Interviewer: A phenylalanine on a helix, near a group of aspartates, marks this site on the chemotaxis protein CheY from Halobacterium salinarum.

The target is: AKQVLLVDDSEFMRNLLREILEEEFEIADEAENGVEAVEMYKEYDPDLVMMDIVMPIRDGIEATSEIKEFDAGAHIIMCTSIGQEEKMKKAVKAGADGYITKPFQKPSVMDAISDVLTA

The starting 82-residue minibinder is: SRALNKFIAQFKDYAIREVSYNKEEVSKDEFREYFRAFADTGLELWKESLGGRPTRRQERDKRAARAAMLQIAEDTINALMQ

In silico complex, binder last:
């Protein structure tokens, strides 16, 4: 199965994403900030990253840019919250390959992943 | 149940986070609708995790959890967006 790295500082959100994804994907690990995300990306070489935007220490925009500099072929989907349209635009400029909006619906999450992984 | 109580506690932490981060961009009514959708989504995933048709007790627990989550959201919105 393809490996996914979950990056969100909220245990609530990581639990929801895991529940949605674990039937079809292997969860490589779960990061709680952008520093951990970059470190775990390098360690696990996941097929996909689900990346929150606002996080402590290092945000998802910075982490996306760092991962893309390390691996231009990385597949990164941003997880946007209510009120984060401008931050989402910055994440796209940083190299994000797609986005989903919270709250997640499983069909929408799976569609977004399919679009990114088959592009 | 224990799983629902943990879910509710995690939702509270999430609600505090979301309001704190986004209150400059989002109205109280928009937050209310957002958190209602979150509660409904999370509880539906919990129901699906049961593997079969929920018992009457599980349905009562779900309704109680939903009410608790919506009250948590309301309290959080009012506390942080004075």
């Amino acid at each position: 199965a393809k490996q996914v790295l979950l990056v969100d500082d909220s245990e609530f959100m990581r639990n929801l994403l895991r529940e949605i994804l674990e039937e079809e994907f292997e969860i490589a690990d779960e990061a709680e900030n952008g520093v951990e995300a970059v470190e775990m990306y390098k360690e696990y070489d996941p097929d996909l990253v689900m990346m929150d935007i606002v996080m402590p220490i290092r945000d998802g925009i910075e982490a996306t840019s760092e991962i893309k500099e390390f691996d231009a072929g990385a597949h990164i989907i941003m997880c946007t919250s209510i009120g984060q349209e401008e931050k989402m635009k910055k994440a796209v400029k940083a190299g994000a390959d797609g986005y989903i909006t919270k709250p997640f619906q499983k069909p929408s999450v799976m569609d977004a992943i399919s679009d990114v992984l088959t592009a | 149940s224990r799983a629902l109580n943990k879910f509710i506690a995690q939702f509270k932490d999430y609600a505090i986070r979301e309001v704190s981060y986004n209150k400059e961009e989002v109205s109280k009514d928009e937050f209310r609708e957002y958190f209602r959708a979150f509660a409904d989504t999370g509880l539906e995933l919990w129901k699906e995790s049961l593997g079969g048709r929920p018992t009457r007790r599980q349905e009562r627990d779900k309704r109680a959890a939903r009410a608790a989550m919506l009250q948590i959201a309301e309290d959080t919105i009012n506390a942080l967006m004075q």

Designer: All structures and binding changes here are computed, and none is confirmed by measurement. Each round is compared with the reference, the best design so far.

Interviewer: Would R17->I, in the binder's first helix, hurt binding?

Designer: Yes, it's predicted to hurt. Arginine forms salt bridges with target D9 and D52 and a hydrogen bond to the V54 backbone. Isoleucine only grazes D9, and probably suits these acidic surroundings poorly.

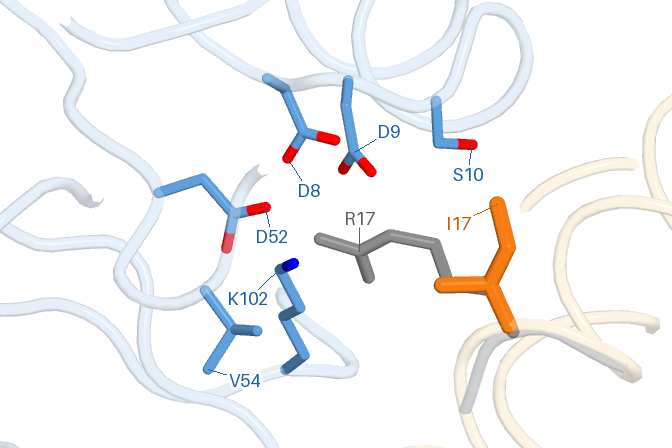
R17->I near target D9, D52 and V54, with the old side chain gray, the new one orange and target residues blue. Only one of the repeated predictions is pictured each time, with dashes for its possible hydrogen bonds; the discussion ignores those that don't recur across predictions.

Interviewer: Is R17->N worth it?

Designer: Not for binding; little change is expected. Asparagine makes no lasting contact, though binder Y34 and T41 gain hydrogen bonds. Arginine's salt bridges seem dispensable when the replacement is polar.

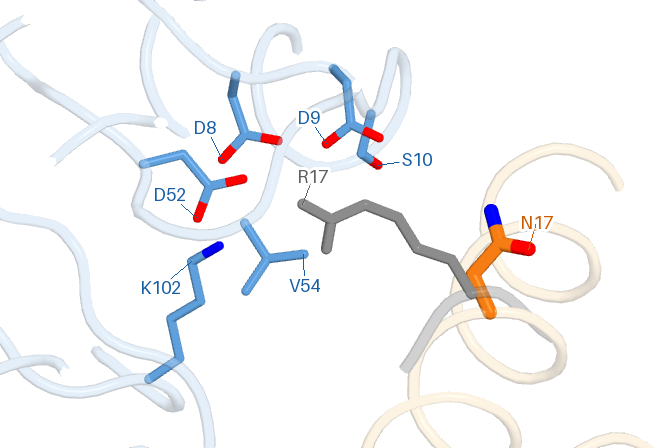
R17->N near target D9, D52 and V54.

Interviewer: How do R17->H, Y34->W and S49->R look together?

Designer: Unremarkable, with predicted binding about level. Histidine hydrogen-bonds to target D9, tryptophan to the K102 backbone, and the new arginine pairs with target E19. Losing the salt bridges at binder position 17 may offset these gains.

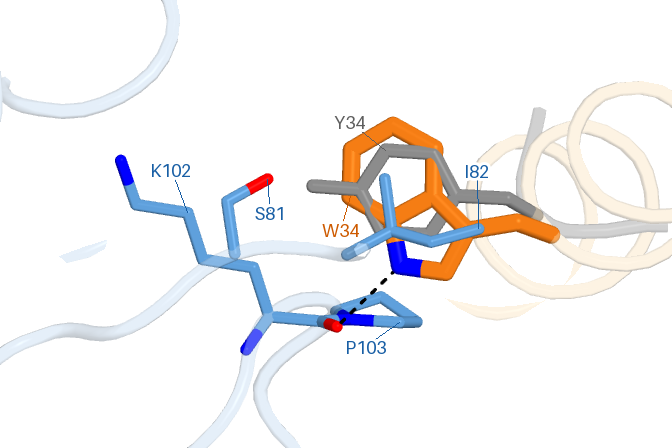
Y34->W beside target I82, K102 and P103.

Interviewer: Following R17->K, how does the binder compare?

Designer: It is predicted to bind better, and becomes the reference. Lysine keeps arginine's favorable contacts, adds a salt bridge to target D8, and no longer puts positive charge close to target K102. Either difference could help.

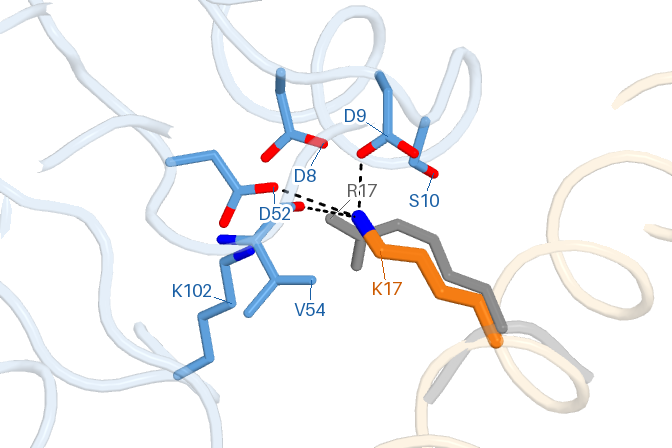
R17->K among target D8, D9, D52 and K102.

Interviewer: Is the variant with F11->Y, E18->W and F38->L better, worse or the same?

Designer: Far worse, by prediction. Tyrosine still lies against target F12 and tryptophan reaches I82, but leucine loses target L16, K102 and F104. Binder K17 also parts from target D8 and D52. No single mutation can be blamed.

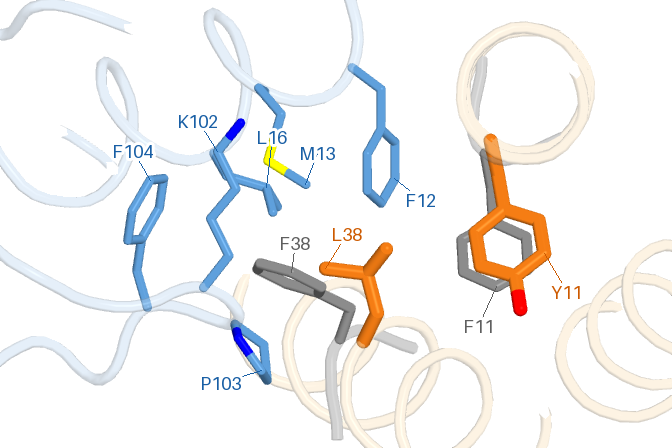
F38->L and F11->Y around target F12, M13 and P103.

Interviewer: Does combining F7->I, E18->L and E30->V strengthen, weaken or preserve binding?

Designer: Weakens it greatly, by this estimate. In the reference, F7 rests on target F12 and L16, E18 hydrogen-bonds to target S81, and E30 brushes target I82. The variant can't be placed reliably, so its contacts offer no explanation.

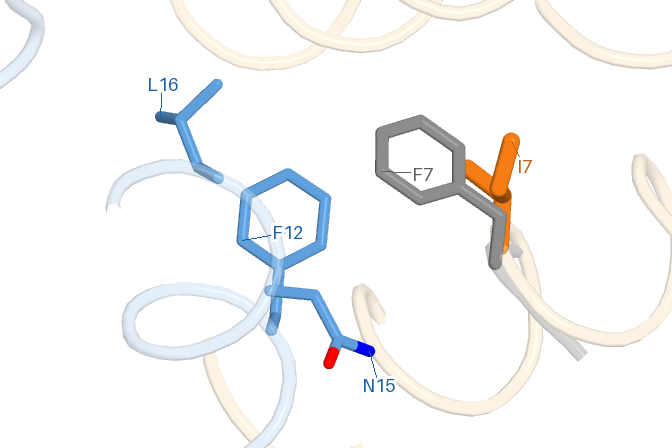
F7->I near target F12, N15 and L16.

Interviewer: Would Q10->A hurt?

Designer: No, the prediction shows no real effect. Alanine gives up the hydrogen bond to target E11 but still touches F12, suggesting that bond adds little. The reference stays.

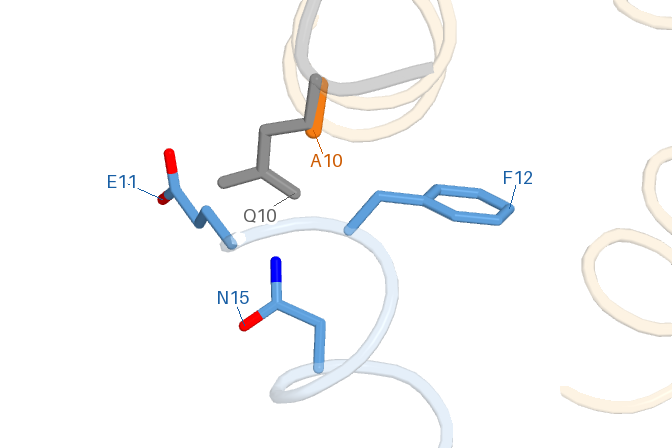
Q10->A beside target E11 and F12.

Interviewer: What about F38->N, in the second helix? Worth it?

Designer: Probably, yes. A large gain is predicted, and it is carried forward. Phenylalanine touches target F12, M13, L16 and K102 through F104, whereas asparagine touches only P103. Binder K17 and Y21 gain hydrogen bonds to target D9, and binder T41 to target Q105, although K17 loses salt bridges. The smaller residue may let the helices settle differently, but the contacts don't explain so large a gain.

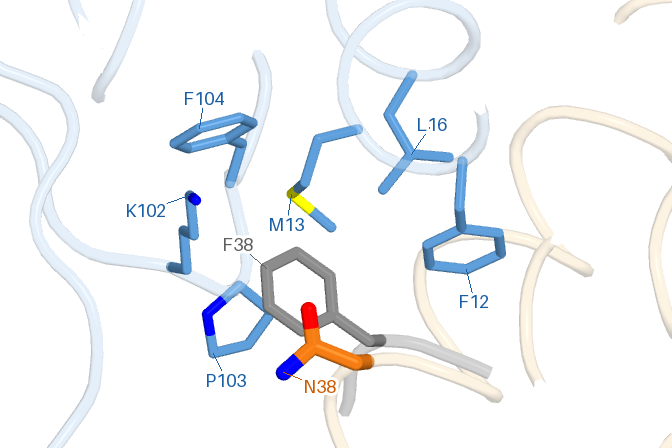
F38->N among target F12, M13, L16 and P103.

Interviewer: How does Y14->F look?

Designer: Mildly promising: predicted binding improves slightly, making this the reference. Both rings sit against target F12 and M13, a nonpolar patch that may prefer having no hydroxyl nearby.

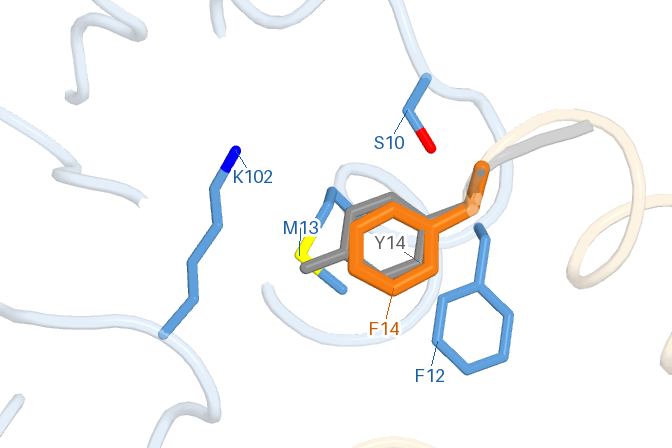
Y14->F beside target F12 and M13.

Interviewer: After G42->M, how does the binder compare?

Designer: It is modelled to bind far worse. This second-helix glycine just skims target F12 and L16. Methionine presses against F12 and P103, while binder A37 and M69 lose their contacts with that pair. The bulk probably disturbs a close fit.

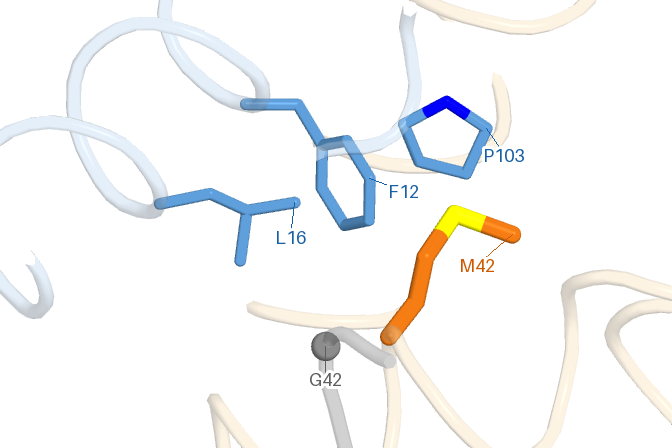
G42->M near target F12, L16 and P103.

Interviewer: Y21->M, Y34->W and A37->W together: better, worse or the same?

Designer: Worse, as computed. Methionine keeps target V54 but loses tyrosine's hydrogen bond to D9, while the tryptophans lie against the target loop carrying K102 and P103. Binder K17 regains salt bridges, apparently not enough. The lost bond or the added bulk could be responsible.

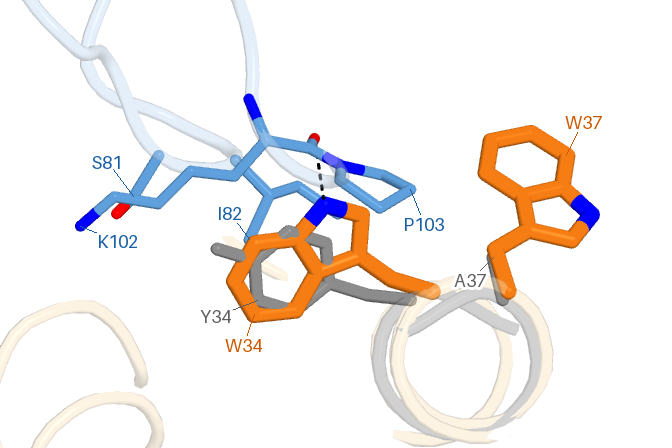
Y34->W and A37->W beside target I82, K102 and P103.

Interviewer: What's your estimate for F7->M, Q10->A and E25->N?

Designer: They strengthen binding, by this estimate, and all enter the reference. Methionine and alanine stay against target F12, and the loop asparagine adds a hydrogen bond to the target's G83 backbone. Binder L45 also picks up target E19. This round can't apportion the credit.

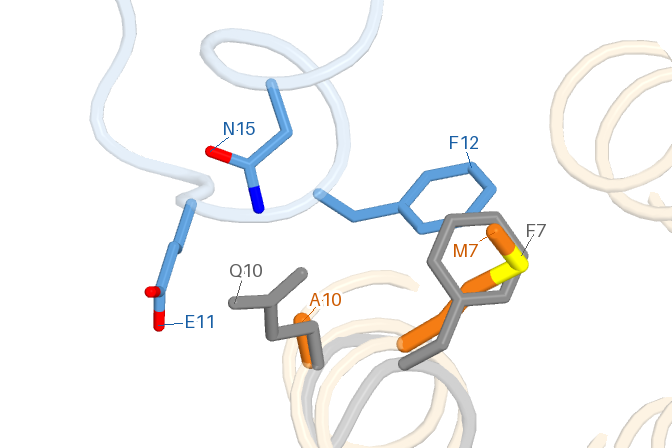
Q10->A and F7->M near target E11, F12 and N15.

Interviewer: Would the reversal N25->E hurt?

Designer: No, no real effect is expected. Glutamate still touches target G83 without the hydrogen bond, so that bond alone is unlikely to explain the previous gain. N25 stays.

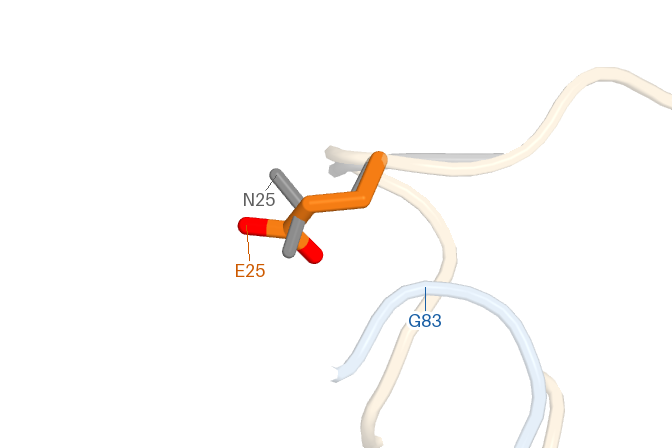
N25->E beside target G83.

Interviewer: Is N22->Y worthwhile?

Designer: Not for binding, which is predicted to hold steady. Tyrosine retains the hydrogen bond to target Q84 and reaches V54 and S81. However, binder N25 and F31 lose target G83 and I82, perhaps an even trade.

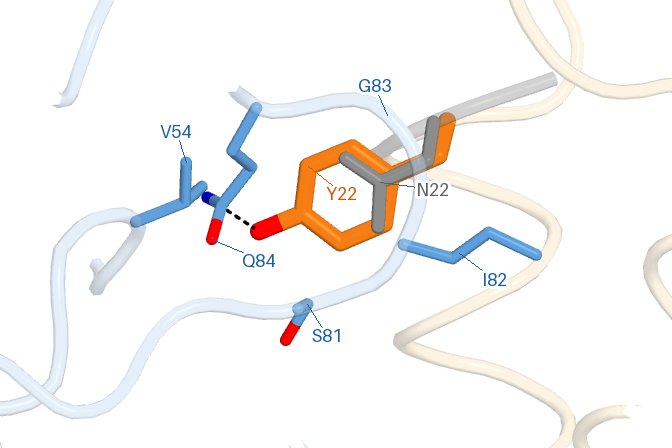
N22->Y near target V54, S81 and Q84.

Interviewer: How does F11->I look?

Designer: Unremarkable, with computed binding about unchanged. Either side chain rests on target F12, so an aromatic ring seems optional here.

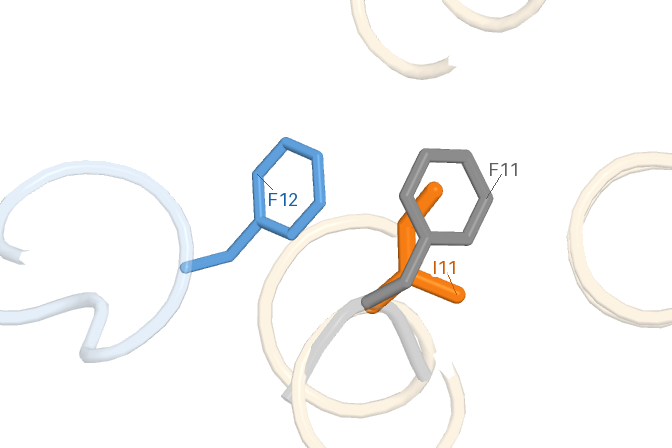
F11->I beside target F12.

Interviewer: With Y34->E, how does it compare with the reference?

Designer: It is predicted to bind worse. Tyrosine spans target I82, K102 and P103. Glutamate keeps only I82 and forms no salt bridge with K102, so this spot appears to favor a broad ring over a complementary charge.

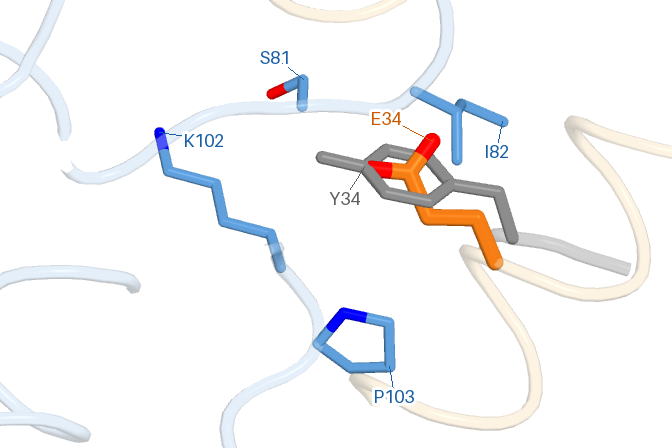
Y34->E beside target I82, K102 and P103.

Interviewer: Is the combination of A10->Q, R57->K and K62->Q better, worse or the same?

Designer: About the same, by prediction. Glutamine adds a hydrogen bond to target N15, while the third-helix positions have no stable target contact before or after.

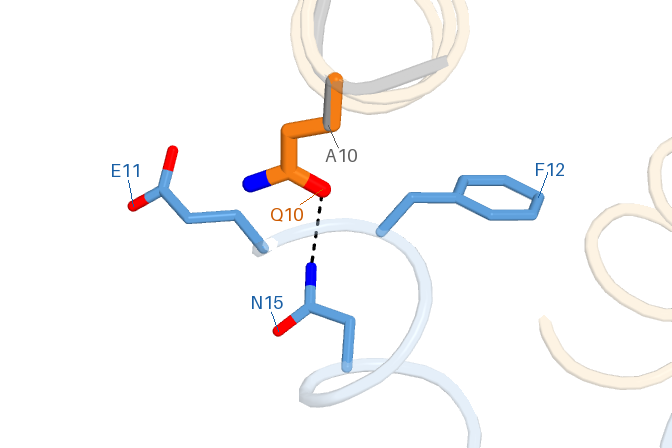
A10->Q near target E11, F12 and N15.

Interviewer: Which design comes out best overall?

Designer: The one carrying F7->M, Q10->A, Y14->F, R17->K, E25->N and F38->N. It is predicted to bind far better than the start, with a confidently modelled interface.

Its sequence is: SRALNKMIAAFKDFAIKEVSYNKENVSKDEFREYFRANADTGLELWKESLGGRPTRRQERDKRAARAAMLQIAEDTINALMQ

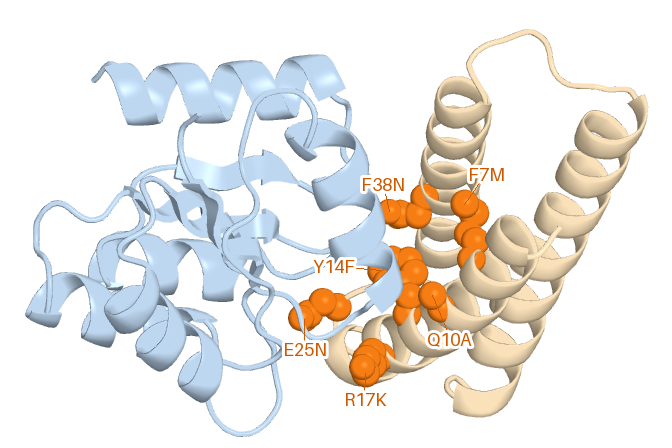
The final complex, with the target pale blue, the binder pale orange and side chains that differ from the start as orange spheres.

Interviewer: So what does this target want from a binder?

Designer: The predictions favor nonpolar side chains around target F12, supplied by binder M7, A10, F11 and F14, with some latitude at 10 and 11. Facing the target's aspartates, lysine does best among the residues tried at binder position 17, with Y21 hydrogen-bonding alongside.

They also favor an aromatic ring at binder position 34, across target I82, K102 and P103, and asparagine over phenylalanine at 38. Binder E18, N22 and N25 offer hydrogen bonds to the target loop from S81 to Q84, while binder V26, F31 and L45 add nonpolar contact.

They argue against isoleucine at 17, glutamate at 34 and a bulky replacement such as methionine for G42. Extra contacts alone are a poor guide to predicted binding, because a mutation can shift what the rest of the binder touches.